# Side-chain swaps in a nanobody against a bacterial damage-inducible protein

Target, a bacterial damage-inducible protein: MNLYYTTQFKKDYKKIKKQNKDLNKLQDVIDILFNNIELNPKHNDHPLSGEWKGHRDCHIEPDWILIYRRTSDELILERTGSHSDLFK

Starting nanobody and first baseline, numbered sequentially: EVQLVESGGGVVQPGGSLRLSCAASGFTLSIHKMSWVRQAPGKGPEWVSSITGLFGDTLYADSVKGRFTISRDNSKNTLYLQMNSLRPEDTALYYCAKEGSSGKYYDYSSQGTLVTVSS

Folding the sequences together gives this model.
Amino acid sequence: MNLYYTTQFKKDYKKIKKQNKDLNKLQDVIDILFNNIELNPKHNDHPLSGEWKGHRDCHIEPDWILIYRRTSDELILERTGSHSDLFK
Amino acid sequence: EVQLVESGGGVVQPGGSLRLSCAASGFTLSIHKMSWVRQAPGKGPEWVSSITGLFGDTLYADSVKGRFTISRDNSKNTLYLQMNSLRPEDTALYYCAKEGSSGKYYDYSSQGTLVTVSS
């Protein structure tokens, strides 16, 4: 399994860090996804449609989202942040 | 089960070099912040260096900047510390540690490997 992240994900990550969010929560979710393990239902992992077709949305916290794609050999991190930051 | 197993310690003369390794199992090392910590005889723990998980940014204590290099090999799930220009004051038990979800303390650490710098 290979891990990739977009330039925008890196910017999003730095924003989350400046907000004093617990980055370990995000890292733990990414570790589960990287090992191709199913997320606990509390993360509300689900597919996206429209411009994000082929991507998934999961919740690190209720208003902290990770947008990603996963294939058999790749995990691509696209975006992370609040609903308002990511969907408008 | 999380395990951290370090190696590479030993006795070296001042000005010499040594490379420490820390093999991780039970988690993906490249995703988490990892640190090297040392403890000299009769002293408390001293942070030496860290590498951030996803992006691989490195941080160093002032006492080791320019002499020590932290790195990792993600394919081997292994952390490294290259120590150059060693001095007697670098003598310590060195161990690696994984930062936990709280962000204040380490969740897991290795038992340590002794580095002795003496003539």

All structures and outcomes here are computed predictions, and real binding may differ.

## 1. T28R

The nanobody's Thr28 hydrogen-bonded to target Asp31 and Asn35 and rested against Phe34, while its backbone also bonded to Asp31. Swapping it for arginine brought a large predicted loss. No reliable complex emerged, perhaps because arginine is too long to reproduce threonine's close hydrogen bonds.

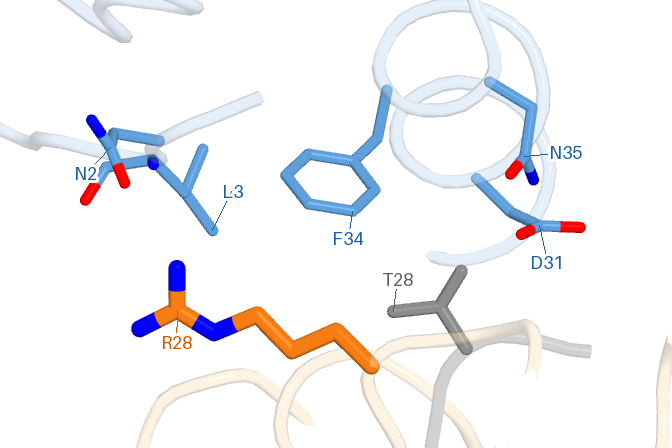
T28R, with the old side chain gray, the new one orange, and target residues including Asp31, Phe34 and Asn35 blue. In every panel, a dashed line is a polar contact in that particular model; the text counts only contacts that most of the models share.

## 2. G100T

Nanobody Gly100, whose backbone hydrogen-bonded to target Asn24, became threonine. Predicted affinity fell sharply. The binding position became uncertain, and a side chain may have hindered the backbone shape that reached Asn24.

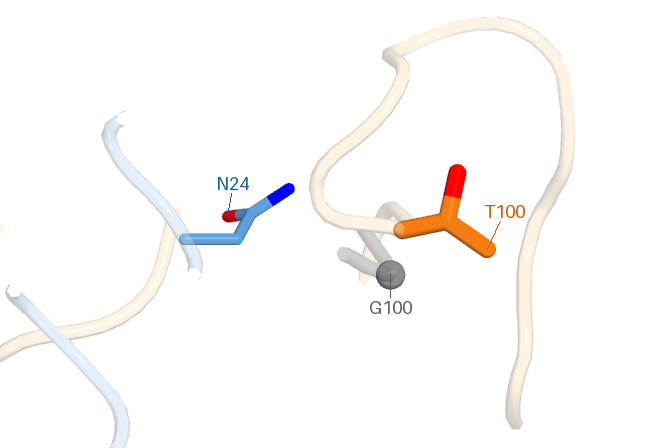
G100T overlaid on the baseline pose, beside target Asn24.

## 3. T28I

Isoleucine replaced nanobody Thr28, the hydrogen-bond partner of target Asp31 and Asn35. This design greatly underperformed the baseline in silico and had no dependable pose. Isoleucine branches like threonine but lacks its hydroxyl, suggesting that the polar group mattered.

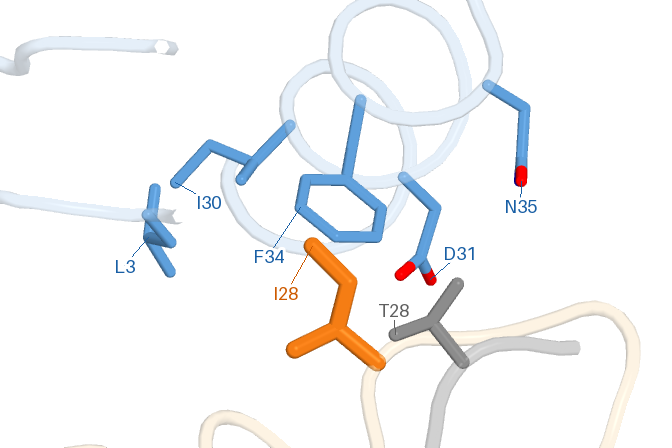
T28I with target Leu3, Ile30, Asp31, Phe34 and Asn35.

## 4. H32D

Nanobody His32 lay against target Gln27 and Asp28 and hydrogen-bonded to Asp31. Aspartate here was expected to reduce affinity severely. Its contacts could not be assigned, but a negative charge would probably be repelled by those target aspartates.

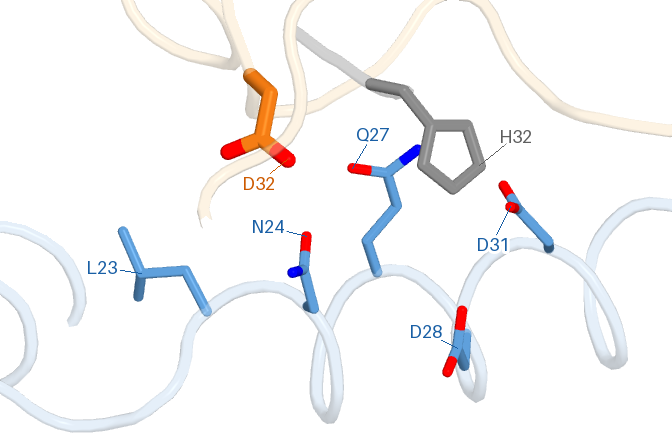
H32D near target Asn24, Gln27, Asp28 and Asp31.

## 5. I31P+G100F

Proline replaced nanobody Ile31, which nestled among target Gln27, Ile30, Asp31 and Phe34, and phenylalanine replaced Gly100, the partner of target Asn24. The result was a large predicted loss, without a trustworthy pose. Either swap could have distorted its loop, since proline restricts the backbone and phenylalanine adds bulk.

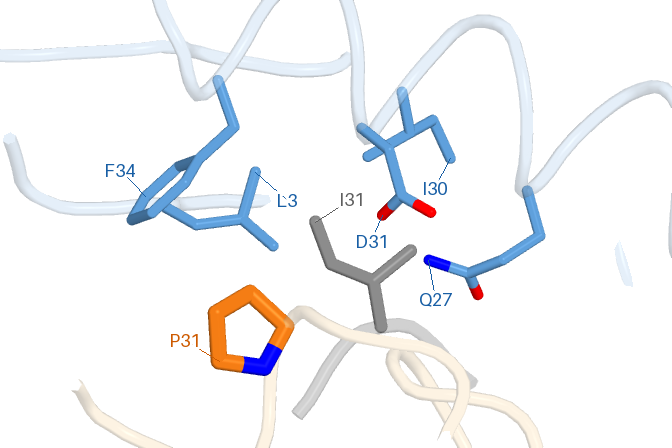
I31P among target Leu3, Gln27, Ile30, Asp31 and Phe34.

## 6. G100N

This design put asparagine at nanobody Gly100, where the backbone bonded to target Asn24. It underperformed in silico by a wide margin, and its placement was unresolved. Asparagine tolerates some of glycine's unusual backbone angles, so lack of room may also have been a problem.

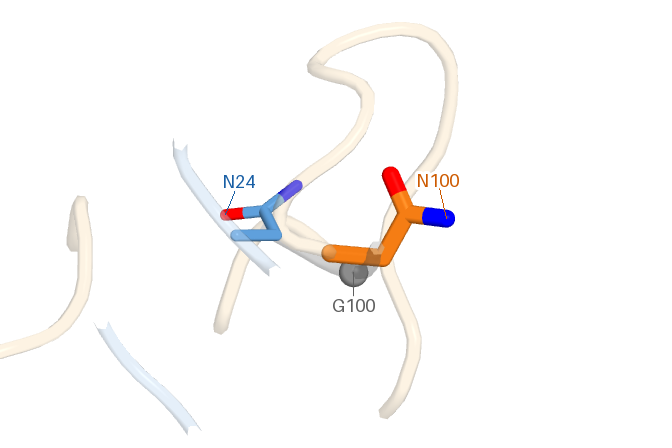
G100N laid onto the baseline pose, with target Asn24.

## 7. F55W+G100S

Nanobody Phe55, which touched target Tyr5, Phe9, Lys10 and Tyr13, became tryptophan, while Gly100, bonded to target Asn24, became serine. Predicted affinity dropped steeply, and no convincing complex formed. Both swaps added volume, so crowding at either site was plausible.

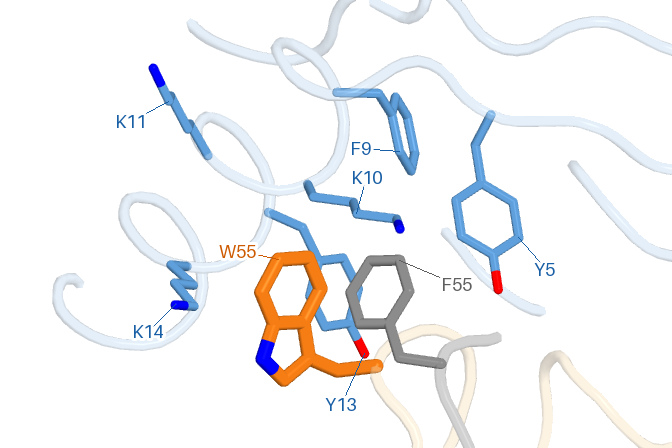
F55W near target Tyr5, Phe9, Lys10 and Tyr13.

## 8. F27R+F55W

Arginine replaced nanobody Phe27, which only grazed target Asp31, and tryptophan again replaced Phe55 at the target's aromatic patch. Together they were expected to reduce affinity greatly. The pose was unreliable. The larger ring may have fitted poorly, or losing Phe27 may have unsettled the nanobody loop carrying Thr28.

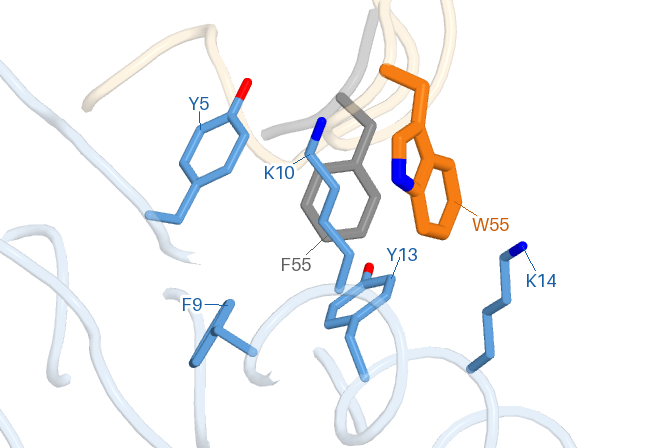
F55W with target Tyr5, Phe9, Lys10, Tyr13 and Lys14.

## 9. T28Y

Tyrosine took the place of nanobody Thr28 beside target Asp31, Phe34 and Asn35. A large predicted loss followed, with no clear binding position. Tyrosine has a hydroxyl, but its ring probably held that group too far out to stand in for threonine's.

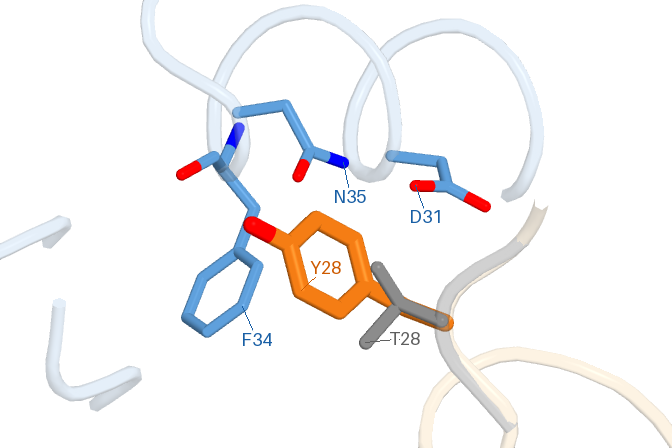
T28Y overlaid on the baseline pose, with target Asp31, Phe34 and Asn35.

## 10. I31H

Nanobody Ile31, seated against the target helix at Gln27, Ile30, Asp31 and Phe34, became histidine. The design heavily underperformed in silico and could not be placed reliably. A flat, polar ring likely matched this partly hydrophobic surface less well than a branched hydrocarbon.

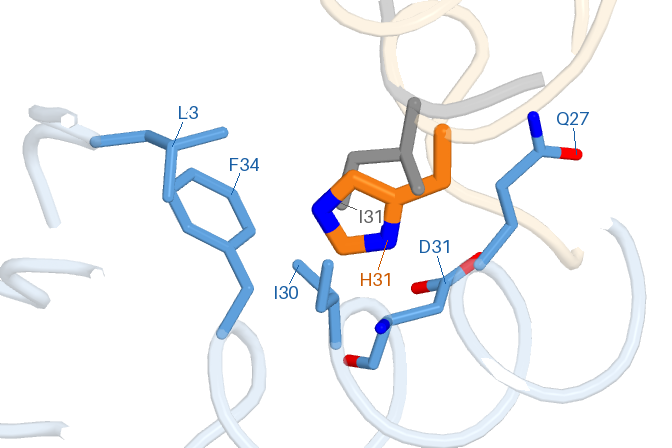
I31H on the baseline pose, among target Gln27, Ile30, Asp31 and Phe34.

## 11. K33N

Asparagine replaced nanobody Lys33, which only brushed target Gln27. Predicted affinity rose, and this design became the baseline. The new Asn33 hydrogen-bonded to Gln27. A short, neutral amide can both donate and accept hydrogen bonds, and it probably met the target's amide more readily than a long, flexible lysine did.

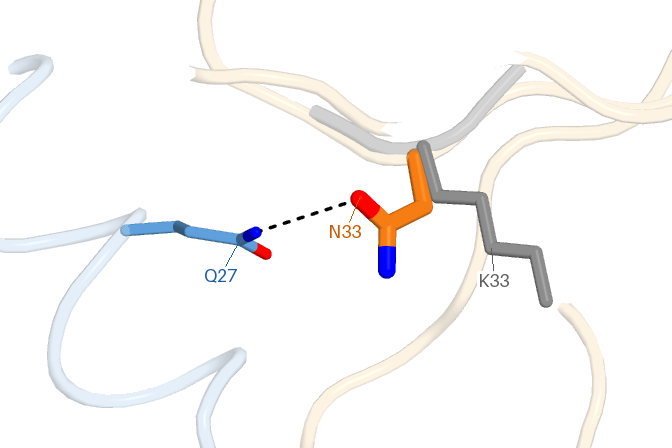
K33N beside target Gln27.

## 12. N33D+F55D

Aspartates replaced nanobody Asn33, bonded to target Gln27, and Phe55, which in this baseline touched target Tyr5, Lys10 and Tyr13. The pair produced a large predicted loss and no credible pose, so Asn33 and Phe55 stayed. Losing a hydrogen-bond donor, losing an aromatic ring or adding negative charge could each have contributed.

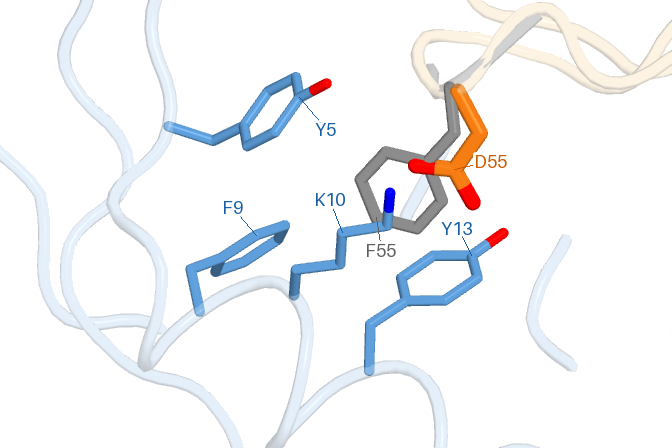
F55D overlaid on the baseline pose, with target Tyr5, Phe9, Lys10 and Tyr13.

## 13. I31R

Nanobody Ile31, in contact with target Gln27, Ile30, Asp31 and Phe34, was swapped for arginine. Predicted affinity fell far below the baseline, leaving the contacts uncertain. Any attraction to target Asp31 was apparently outweighed by the cost of fitting a long, charged side chain against hydrophobic neighbors.

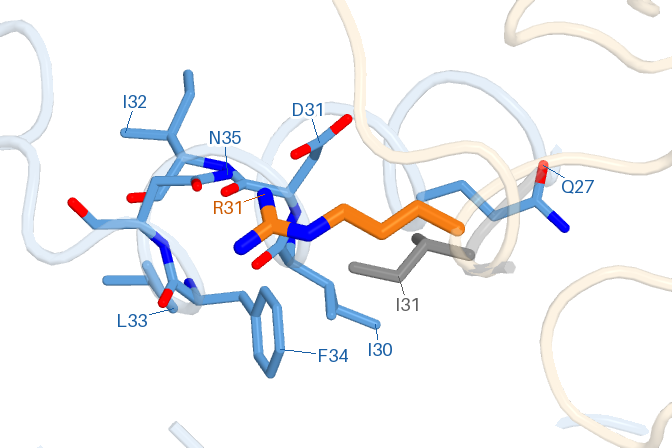
I31R laid onto the baseline pose, near target Gln27, Ile30, Asp31 and Phe34.

## 14. I31F+F55L

Phenylalanine replaced nanobody Ile31 beside target Ile30 and Phe34, and leucine replaced Phe55 beside target Tyr5, Lys10 and Tyr13. In silico, the design greatly underperformed, with no dependable pose. Both sites remained hydrophobic, which suggested that shape mattered at one or both.

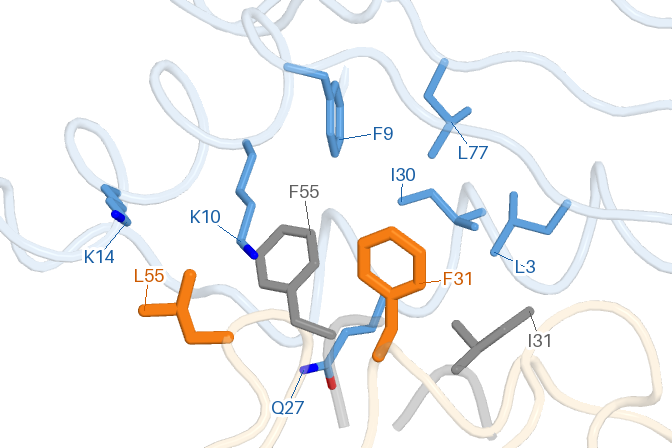
I31F+F55L with target residues including Phe9, Lys10, Gln27 and Ile30.

## 15. T28D

Nanobody Thr28, hydrogen-bonded to target Asp31 and Asn35, became aspartate. This swap was expected to reduce affinity sharply, and the binding arrangement was unclear. Although small and polar, aspartate lacks threonine's donor hydroxyl and would likely repel Asp31.

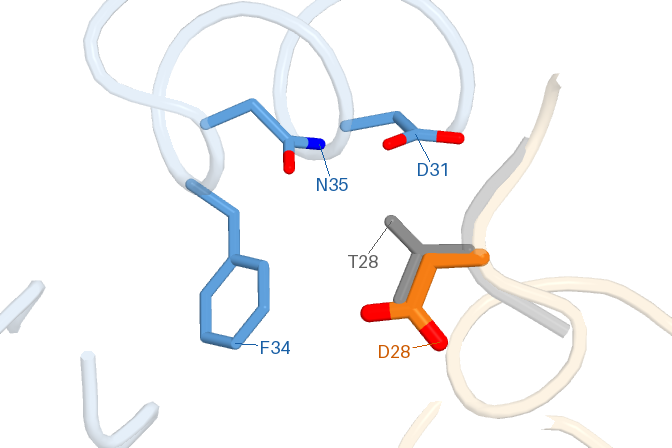
T28D on the baseline pose, beside target Asp31, Phe34 and Asn35.

## 16. S102G+Y105L

Glycine replaced nanobody Ser102, which scarcely reached target Asp22, and leucine replaced Tyr105, which had no consistent target contact. The result was a predicted gain over the K33N baseline, and both swaps were kept.

The Gly102 backbone hydrogen-bonded to Asp22, while Leu105 made no lasting contact. Elsewhere, nanobody Ser101 came to rest against target Lys25, while His32 lost its contact with target Asp28, as did Leu54 with target Phe9. Glycine's flexibility may have let the loop settle closer, but neither swap was tried alone, and the contacts did not explain any contribution from Leu105.

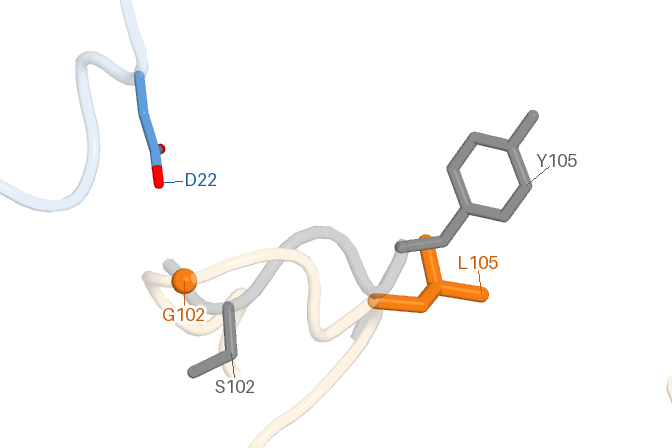
S102G+Y105L with target Asp22.

## The best design and what this target wants

The best design, K33N+S102G+Y105L, far outperformed the starting nanobody in silico and had a confidently modelled interface.

Its sequence: EVQLVESGGGVVQPGGSLRLSCAASGFTLSIHNMSWVRQAPGKGPEWVSSITGLFGDTLYADSVKGRFTISRDNSKNTLYLQMNSLRPEDTALYYCAKEGSGGKLYDYSSQGTLVTVSS

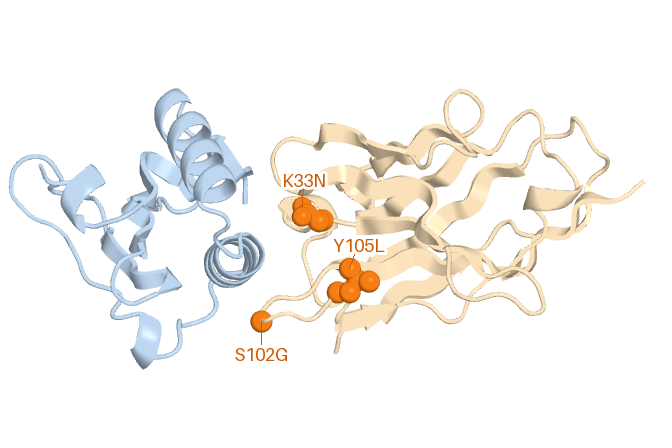
The final complex, with the target pale blue, the nanobody pale orange and the side chains that differ from the start as orange spheres.

Along the target helix from Gln27 to Asn35, the predictions favor closely fitted nanobody side chains. Thr28 supplied a short hydroxyl-bearing group for target Asp31 and Asn35, and Ile31 a branched hydrocarbon for target Leu3, Ile30 and Phe34. His32 offered a hydrogen-bonding ring to target Asp31, and Asn33 a compact amide to target Gln27.

At the neighboring patch, they favor keeping the nanobody hydrophobic, with Leu54 against target Tyr13 and Ile30, and the Phe55 ring against target Tyr5, Lys10 and Tyr13. This evidence was weaker, since Leu54 was never varied and Phe55 changed only alongside other swaps.

In the nanobody's third binding loop, they favor small residues. The backbones of Gly100 and Gly102 bonded to target Asn24 and Asp22, respectively, and Ser101 hydrogen-bonded to target Asp28.

The predictions argue against acidic groups facing target Asp28 and Asp31. They also disfavor adding bulk or removing the hydroxyl at nanobody position 28, placing polar or charged groups at position 31, and giving position 100 a side chain.